The starting design is a 113-residue nanobody set against a mostly helical patch of a tetratricopeptide repeat protein from Streptomyces. Every structure and binding outcome described here is a computer prediction, not a measurement.

Target sequence: MSEHVGAARQLAGLVLDLARILGPDHPDTLLTRQEHAWELGQAGEHAEAARLYSKLAADRARVNGADHVDTLVTRHAHALYLGQAGEHTEAARLLAELAADRARFLGADHPDTLLTRQEHAWELGQAGEHMEAARLYAELAADRARFLKPDHPNTLSLKKIPKP

Starting nanobody: DVQLVESGGGLVQPGGSLRLSCAASESISSTRLTAWYRQGPGEQRELVAVILSSGTIGYADSVKGRFTISRDNAKNMVYLLMSNLRPEDTAVYYCNRGKRGPWGQGTQVTVSS

Modelled complex:
């Protein structure tokens, strides 16, 4: 815990230095902002981490494009830290949008698309939307069975499927 | 626990050159960033030059064209070649993994007429 606090403080300073030396949109500046936000989240500062990931996602979309892998990963982290901060309704909204975008960019059967749909359903459940969460889990299980063989570990069921 | 040790400082005349060395206890290629900072008398520590594992190199405006950062991965060394030195370059120079600390002892560079 204290190790992450120290790292976050040091990285905040480095972000400013690199923005001056390399420019604010430089890939290494953006990567350092990602490291800073991650260390804050690991230090328990979930709301602040979410805020930093929100800004970083917007900047990456502007610099690299909305369909760029770094943009999508950053949006994912933003939503996850919102959920960790207790903002489950907003996290669910962002994960729904991200799942739709990942399906469009990567494909409906892509592992990242399927994982995002799972996380969306989970956040809906945390937000009290239990009927909709159950519907999405059932739909996801059916889709996984269609895309993957039943003996794969990603096939959903009410009971955990043992590894082969 | 990367340890960085600075060396190569000294007294030089204006217009002179020095090469500073930063010895690392771990492989430089596994360290994303190595940076040189300096702190002049009564001043705050400032970033002077950076070299990243990606090959990216950056310089503060005050030293562009006069300073060159480089690395030797086989020797785990990062260098700062300082040319056309000026009195305002007088400072203790530190190398660091870019997290602003912990700081080593540094190496003194003094440029005087």
């Amino acid at each position: 815990m204290s190790e992450h606090v120290g790292a976050a403080r040091q990285l905040a300073g480095l972000v400013l230095d690199l923005a001056r030396i390399l420019g604010p949109d430089h890939p290494d500046t953006l990567l350092t902002r990602q490291e800073h936000a991650w260390e804050l989240g690991q230090a328990g500062e979930h709301a602040e981490a979410a805020r930093l990931y929100s800004k970083l996602a917007a900047d990456r979309a502007r610099v690299n494009g909305a369909d760029h892998v770094d943009t999508l990963v950053t949006r994912h982290a933003h939503a996850l830290y919102l959920g960790q901060a207790g903002e489950h309704t907003e996290a669910a909204r962002l994960l729904a949008e991200l799942a739709a975008d990942r399906a469009r960019f990567l494909g409906a059967d892509h592992p990242d698309t399927l994982l995002t749909r799972q996380e969306h359903a989970w956040e809906l459940g945390q937000a009290g939307e239990h009927m909709e969460a159950a519907r999405l889990y059932a739909e996801l299980a059916a889709d996984r069975a269609r895309f993957l063989k039943p003996d794969h570990p990603n096939t959903l069921s009410l009971k955990k499927i043992p590894k082969p | 626990d990367v340890q960085l040790v600075e060396s190569g400082g000294g007294l030089v005349q204006p217009g002179g050159s020095l090469r500073l060395s930063c010895a690392a206890s771990e492989s430089i290629s596994s360290t994303r960033l190595t940076a040189w900072y300096r702190q002049g008398p009564g001043e705050q520590r400032e970033l002077v030059a950076v070299i990243l594992s990606s090959g990216t190199i950056g310089y503060a405006d005050s030293v562009k064209g006069r300073f060159t950062i480089s690395r030797d991965n086989a020797k785990n060394m990062v260098y700062l070649l300082m040319s056309n030195l000026r009195p305002e370059d007088t400072a203790v120079y530190y190398c660091n993994r870019g997290k602003r600390g912990p700081w080593g002892q540094g190496t003194q560079v003094t440029v005087s007429s």

Residues are numbered sequentially along each chain, not by an antibody scheme. In CDR1, the binder's Arg32 forms salt bridges with the target's Asp28 and Glu35, hydrogen bonds to Thr32 and lies against Leu31, while binder Leu33 rests on target Leu14. In CDR2, Leu52 leans on target Asp28, and Ser54 and Thr56 both hydrogen bond to it. Thr56 also meets the target's Leu22 and loop residue His26. From the framework, Leu47 covers target Asp17 and Ile21. Each mutant is built on the reference, meaning the best design so far, and is compared with it.

S54A comes out behind the starting design in the prediction. The binder's Ser54 hydrogen bonds to target Asp28, whereas alanine keeps no consistent contact. The swap removes only a hydroxyl, so that group's bond to the carboxylate is probably what is missed. The starting design remains the reference.

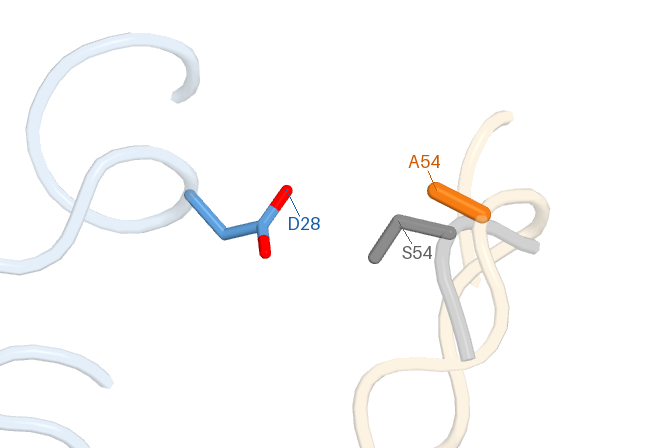
Close-up of S54A near target Asp28, with the old side chain in gray, the new one in orange and the target's residues in blue. In every panel, a dashed line is a polar contact in that particular model; the text follows the consensus of the predictions, so the two can differ.

L52I comes out ahead in the prediction and becomes the reference. Both leucine and isoleucine at this CDR2 position sit against target Asp28, so the contacts do not explain the gain. Isoleucine branches closer to the backbone, which may fit the space better or steady the strand leading to binder Ser54 and Thr56.

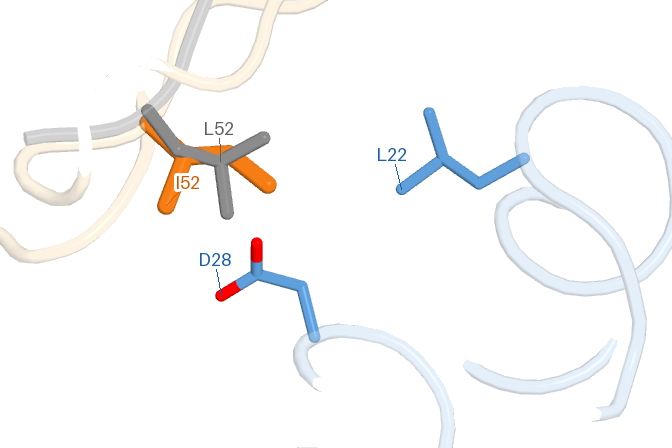
Close-up of L52I with target Leu22 and Asp28.

With G58F, the prediction falls far behind, and the swap is dropped. The binder's Gly58, in CDR2, only grazes target Ile21 and Leu22, and with phenylalanine there the nanobody cannot be placed reliably. An aromatic ring might seem a good partner for these hydrophobic residues, but the likely reading is that the surfaces are already too close to admit one.

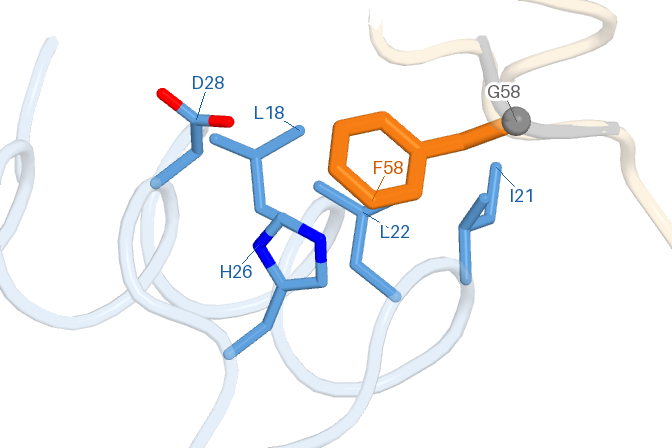
Close-up of G58F, with the mutant laid onto the earlier design's pose, showing target Leu18, Ile21, Leu22, His26 and Asp28.

The mutant I57P also lands far behind in the prediction and is set aside. Binder Ile57 just brushes target Leu22, and proline makes no lasting contact. The larger changes are elsewhere: binder Leu33 leaves target Leu14, Ser54 loses its hydrogen bond to Asp28, and Thr56 comes away from Leu22. A new hydrogen bond from binder Arg32 to the backbone of Asp28 does not compensate. Proline restricts the backbone and lacks an amide hydrogen, so it plausibly distorts CDR2 and shifts the way the nanobody sits.

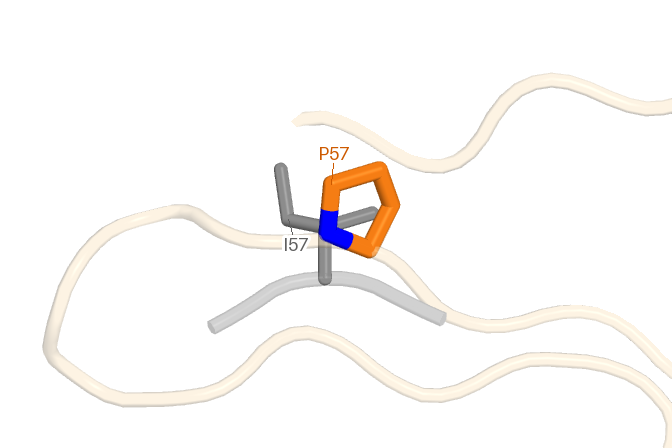
Close-up of I57P, with no target residue near enough to be drawn.

L33V+G101D moves ahead in the prediction, and both swaps are carried forward. In CDR1, the shorter Val33 keeps the hydrophobic contact that leucine makes with target Leu14. In CDR3, Gly101 has only a glancing contact with target Gln10, while Asp101 makes a backbone hydrogen bond with it. A snugger fit at Leu14 or the added bond could each account for the gain, and this mutant cannot separate them.

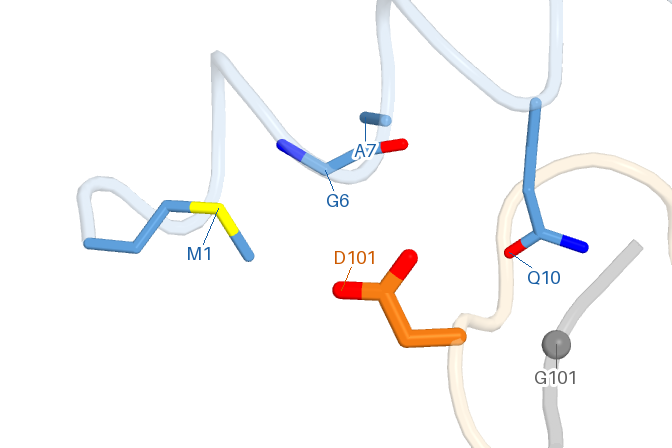
Close-up of G101D with target Met1, Gly6, Ala7 and Gln10.

I52R puts the design far behind in the prediction, so isoleucine stays. Binder Ile52 lies against target Asp28, and the arginine mutant has no dependable docked position. A positive charge beside an aspartate looks attractive, but Asp28 is already engaged by binder Arg32, Ser54 and Thr56. A second long, charged side chain may crowd that arrangement, where the compact, nonpolar leucine and isoleucine both fit.

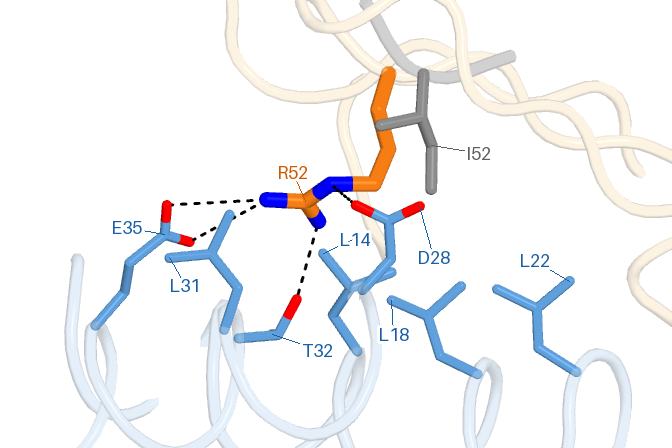
Close-up of I52R with target Leu14, Leu18, Leu22, Asp28, Leu31, Thr32 and Glu35.

For S54G+K99N, the prediction comes out behind the reference, and neither swap is kept. Glycine at binder position 54 gives up serine's hydrogen bond to target Asp28. In CDR3, Lys99 skims target Ala7, Gln10, Leu11 and Glu35, and asparagine trades those light contacts for a backbone hydrogen bond with Gln10. The setback agrees with S54A, which removes the same hydroxyl, but the effect of Asn99 alone is unknown.

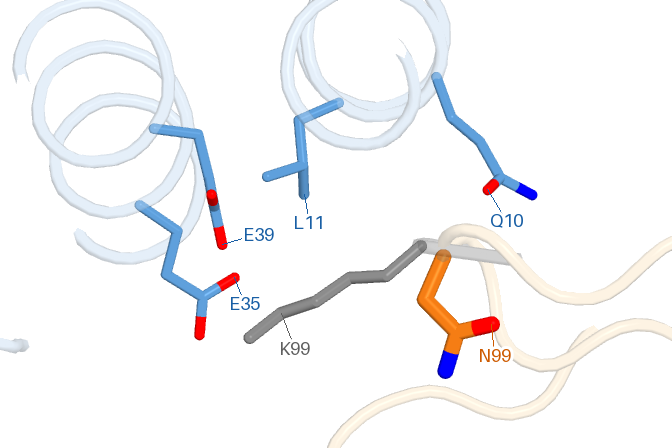
Close-up of K99N with target Gln10, Leu11, Glu35 and Glu39.

K99G on its own comes out ahead in the prediction and gives the new reference. Of the lysine's light contacts with target Ala7, Gln10, Leu11 and Glu35, glycine retains only the one with Gln10. Next door, binder Arg100 exchanges a backbone hydrogen bond with Gln10 for close packing against it. The lysine seems to contribute little despite being near Glu35, and glycine's flexibility may let CDR3 settle more comfortably on the helix.

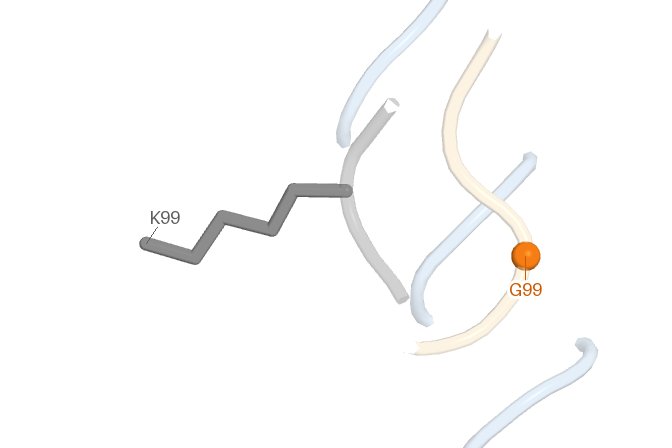
Close-up of K99G, with the old binder laid onto the new pose and no target residue near enough to be drawn.

R32S+D101N drops far behind in the prediction, and both swaps are discarded. In the reference, binder Arg32 bridges target Asp28 and Glu35 and also engages Leu31 and Thr32, while binder Asp101 by now only brushes Gln10. The mutant finds no convincing position on the target. Serine has neither the charge nor the reach of arginine, making it the likelier cause, although Asn101 is not tested separately.

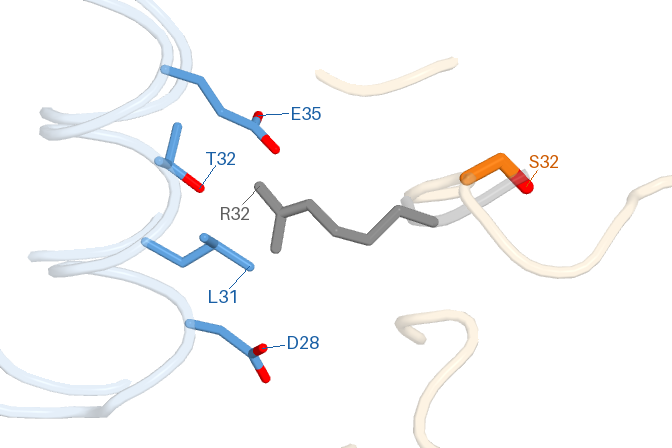
Close-up of R32S with target Asp28, Leu31, Thr32 and Glu35.

S30G comes out about level in the prediction, and the reference keeps its serine. Neither serine nor glycine at this CDR1 position holds a contact with the target. Unlike the hydroxyl of binder Ser54, this one has no target partner to lose, which probably explains the indifference.

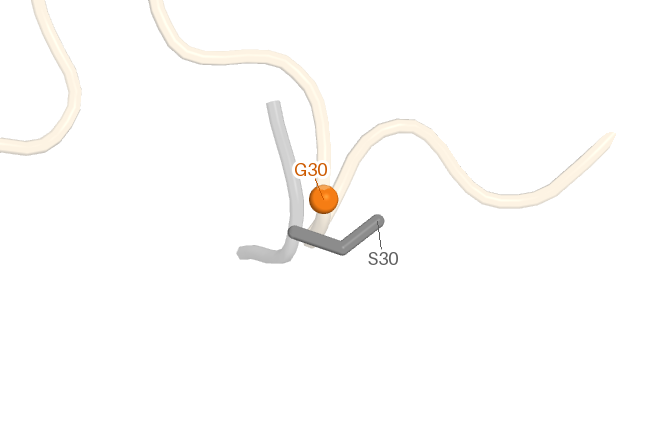
Close-up of S30G, with no target residue near enough to be drawn.

The prediction places G98S far behind, so glycine is retained. At this CDR3 position, glycine and serine both touch target Gln10 and Leu14 only lightly, and the contacts offer no explanation for so large a loss. The loop may need a backbone conformation that glycine adopts most easily, or there may be too little room for any side chain.

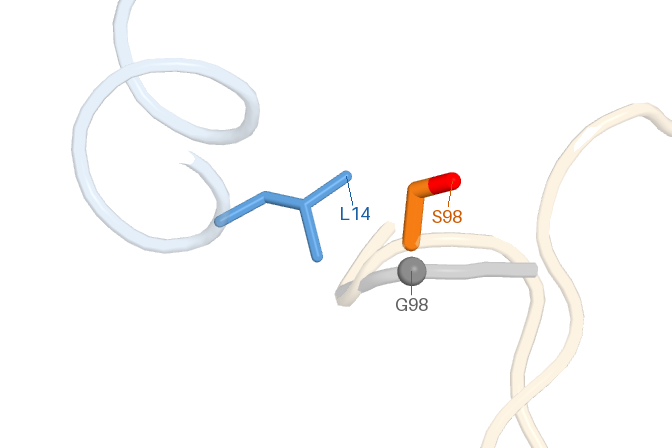
Close-up of G98S with target Leu14.

S54A+G98R likewise finishes far behind in the prediction and is not kept. The reference has binder Ser54 bonded to target Asp28 and Gly98 close to Gln10 and Leu14, whereas the mutant cannot be docked with any certainty. Alanine at 54 is already known to be unfavorable in the prediction, and a bulky arginine at 98 would fit the idea that this position needs glycine. How the loss divides between them is unresolved.

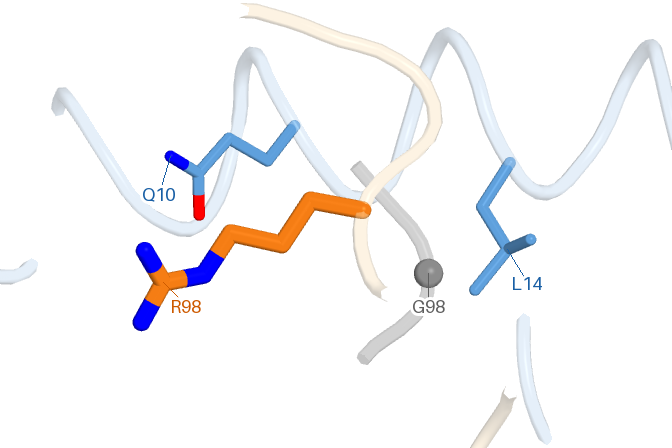
Close-up of G98R with target Gln10 and Leu14.

R32Q comes out far behind in the prediction, leaving the reference unchanged. The binder's arginine forms salt bridges with target Asp28 and Glu35, hydrogen bonds to Thr32 and lies along Leu31. Glutamine manages only faint contact with Leu31 and Glu35. This single swap isolates position 32 and suggests that polarity is not enough: the acidic pair appears to call for a long, positively charged side chain. It also supports the reading of R32S+D101N.

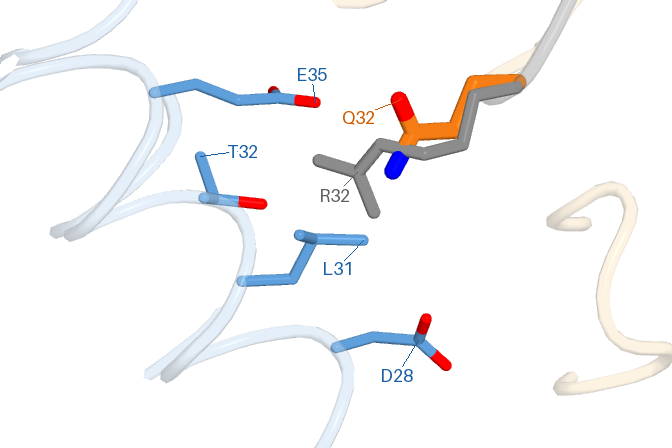
Close-up of R32Q with target Asp28, Leu31, Thr32 and Glu35.

Y59L+G99D trails far behind in the prediction, and neither swap goes forward. In CDR2, tyrosine and leucine at 59 both just reach target Ile21. In CDR3, Asp99 presses against target Leu11, where glycine only grazes Gln10. Binder Arg100 reverts from packing against Gln10 to a backbone hydrogen bond with it, and binder Ser54 loses its bond to Asp28. A carboxylate beside a leucine is a poor match and may displace the nanobody, but removing the tyrosine could also be responsible.

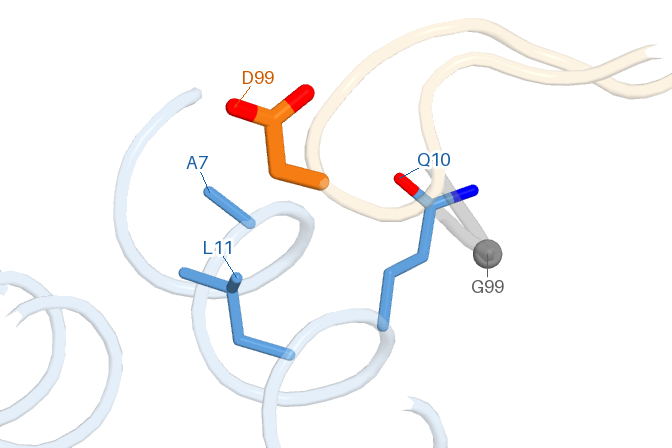
Close-up of G99D, with the old binder laid onto the new pose, showing target Ala7, Gln10 and Leu11.

With V50Y, the design ends up far behind in the prediction, and valine stays. The binder's Val50, in CDR2, sits against target Leu18, while the tyrosine mutant yields no trustworthy complex. As with G58F, a large ring probably overfills a closely fitted part of the hydrophobic surface.

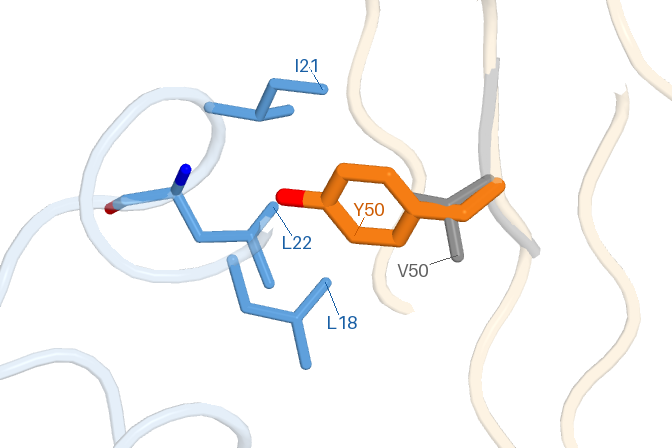
Close-up of V50Y, with the mutant laid onto the earlier design's pose, showing target Leu18, Ile21 and Leu22.

The best design overall is L33V+L52I+K99G+G101D. It comes out far ahead of the starting nanobody in the prediction, and its interface is modelled with confidence.

Final nanobody: DVQLVESGGGLVQPGGSLRLSCAASESISSTRVTAWYRQGPGEQRELVAVIISSGTIGYADSVKGRFTISRDNAKNMVYLLMSNLRPEDTAVYYCNRGGRDPWGQGTQVTVSS

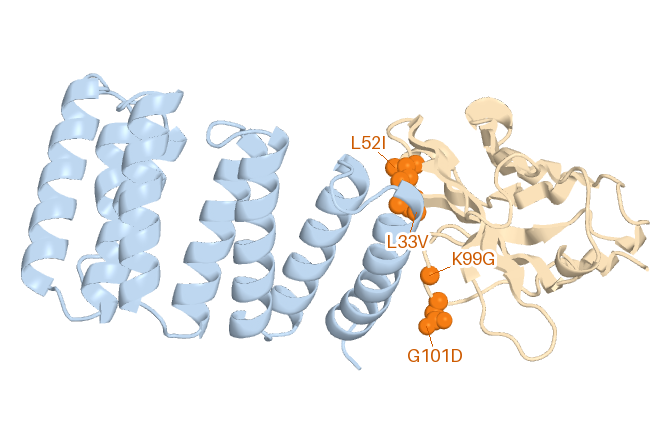
The whole final complex, with the target in pale blue, the binder in pale orange and the side chains that differ from the start as orange spheres.

Against this target, the predictions favor a binder that surrounds the acidic patch. That means arginine at binder position 32, spanning target Asp28 and Glu35, a serine hydroxyl at 54 bonded to Asp28, and a compact isoleucine at 52. Binder Thr56 also bonds to Asp28 and meets Leu22 and His26, though it is never varied.

Along the neighboring helix, the favored design uses modest aliphatic side chains: binder Val33 on target Leu14, Val50 on Leu18, and the untested Leu47 over Asp17 and Ile21. In CDR3, the predictions prefer glycine at 98 and 99, with Arg100 resting against target Gln10. Val33 and Asp101 are supported only as a pair, and position 30 tolerates glycine as well as serine.

The predictions argue against aromatic rings at binder positions 50 and 58, proline at 57, arginine at 52, even a small side chain at 98, and any swap that gives up the charge at 32 or the hydroxyl at 54.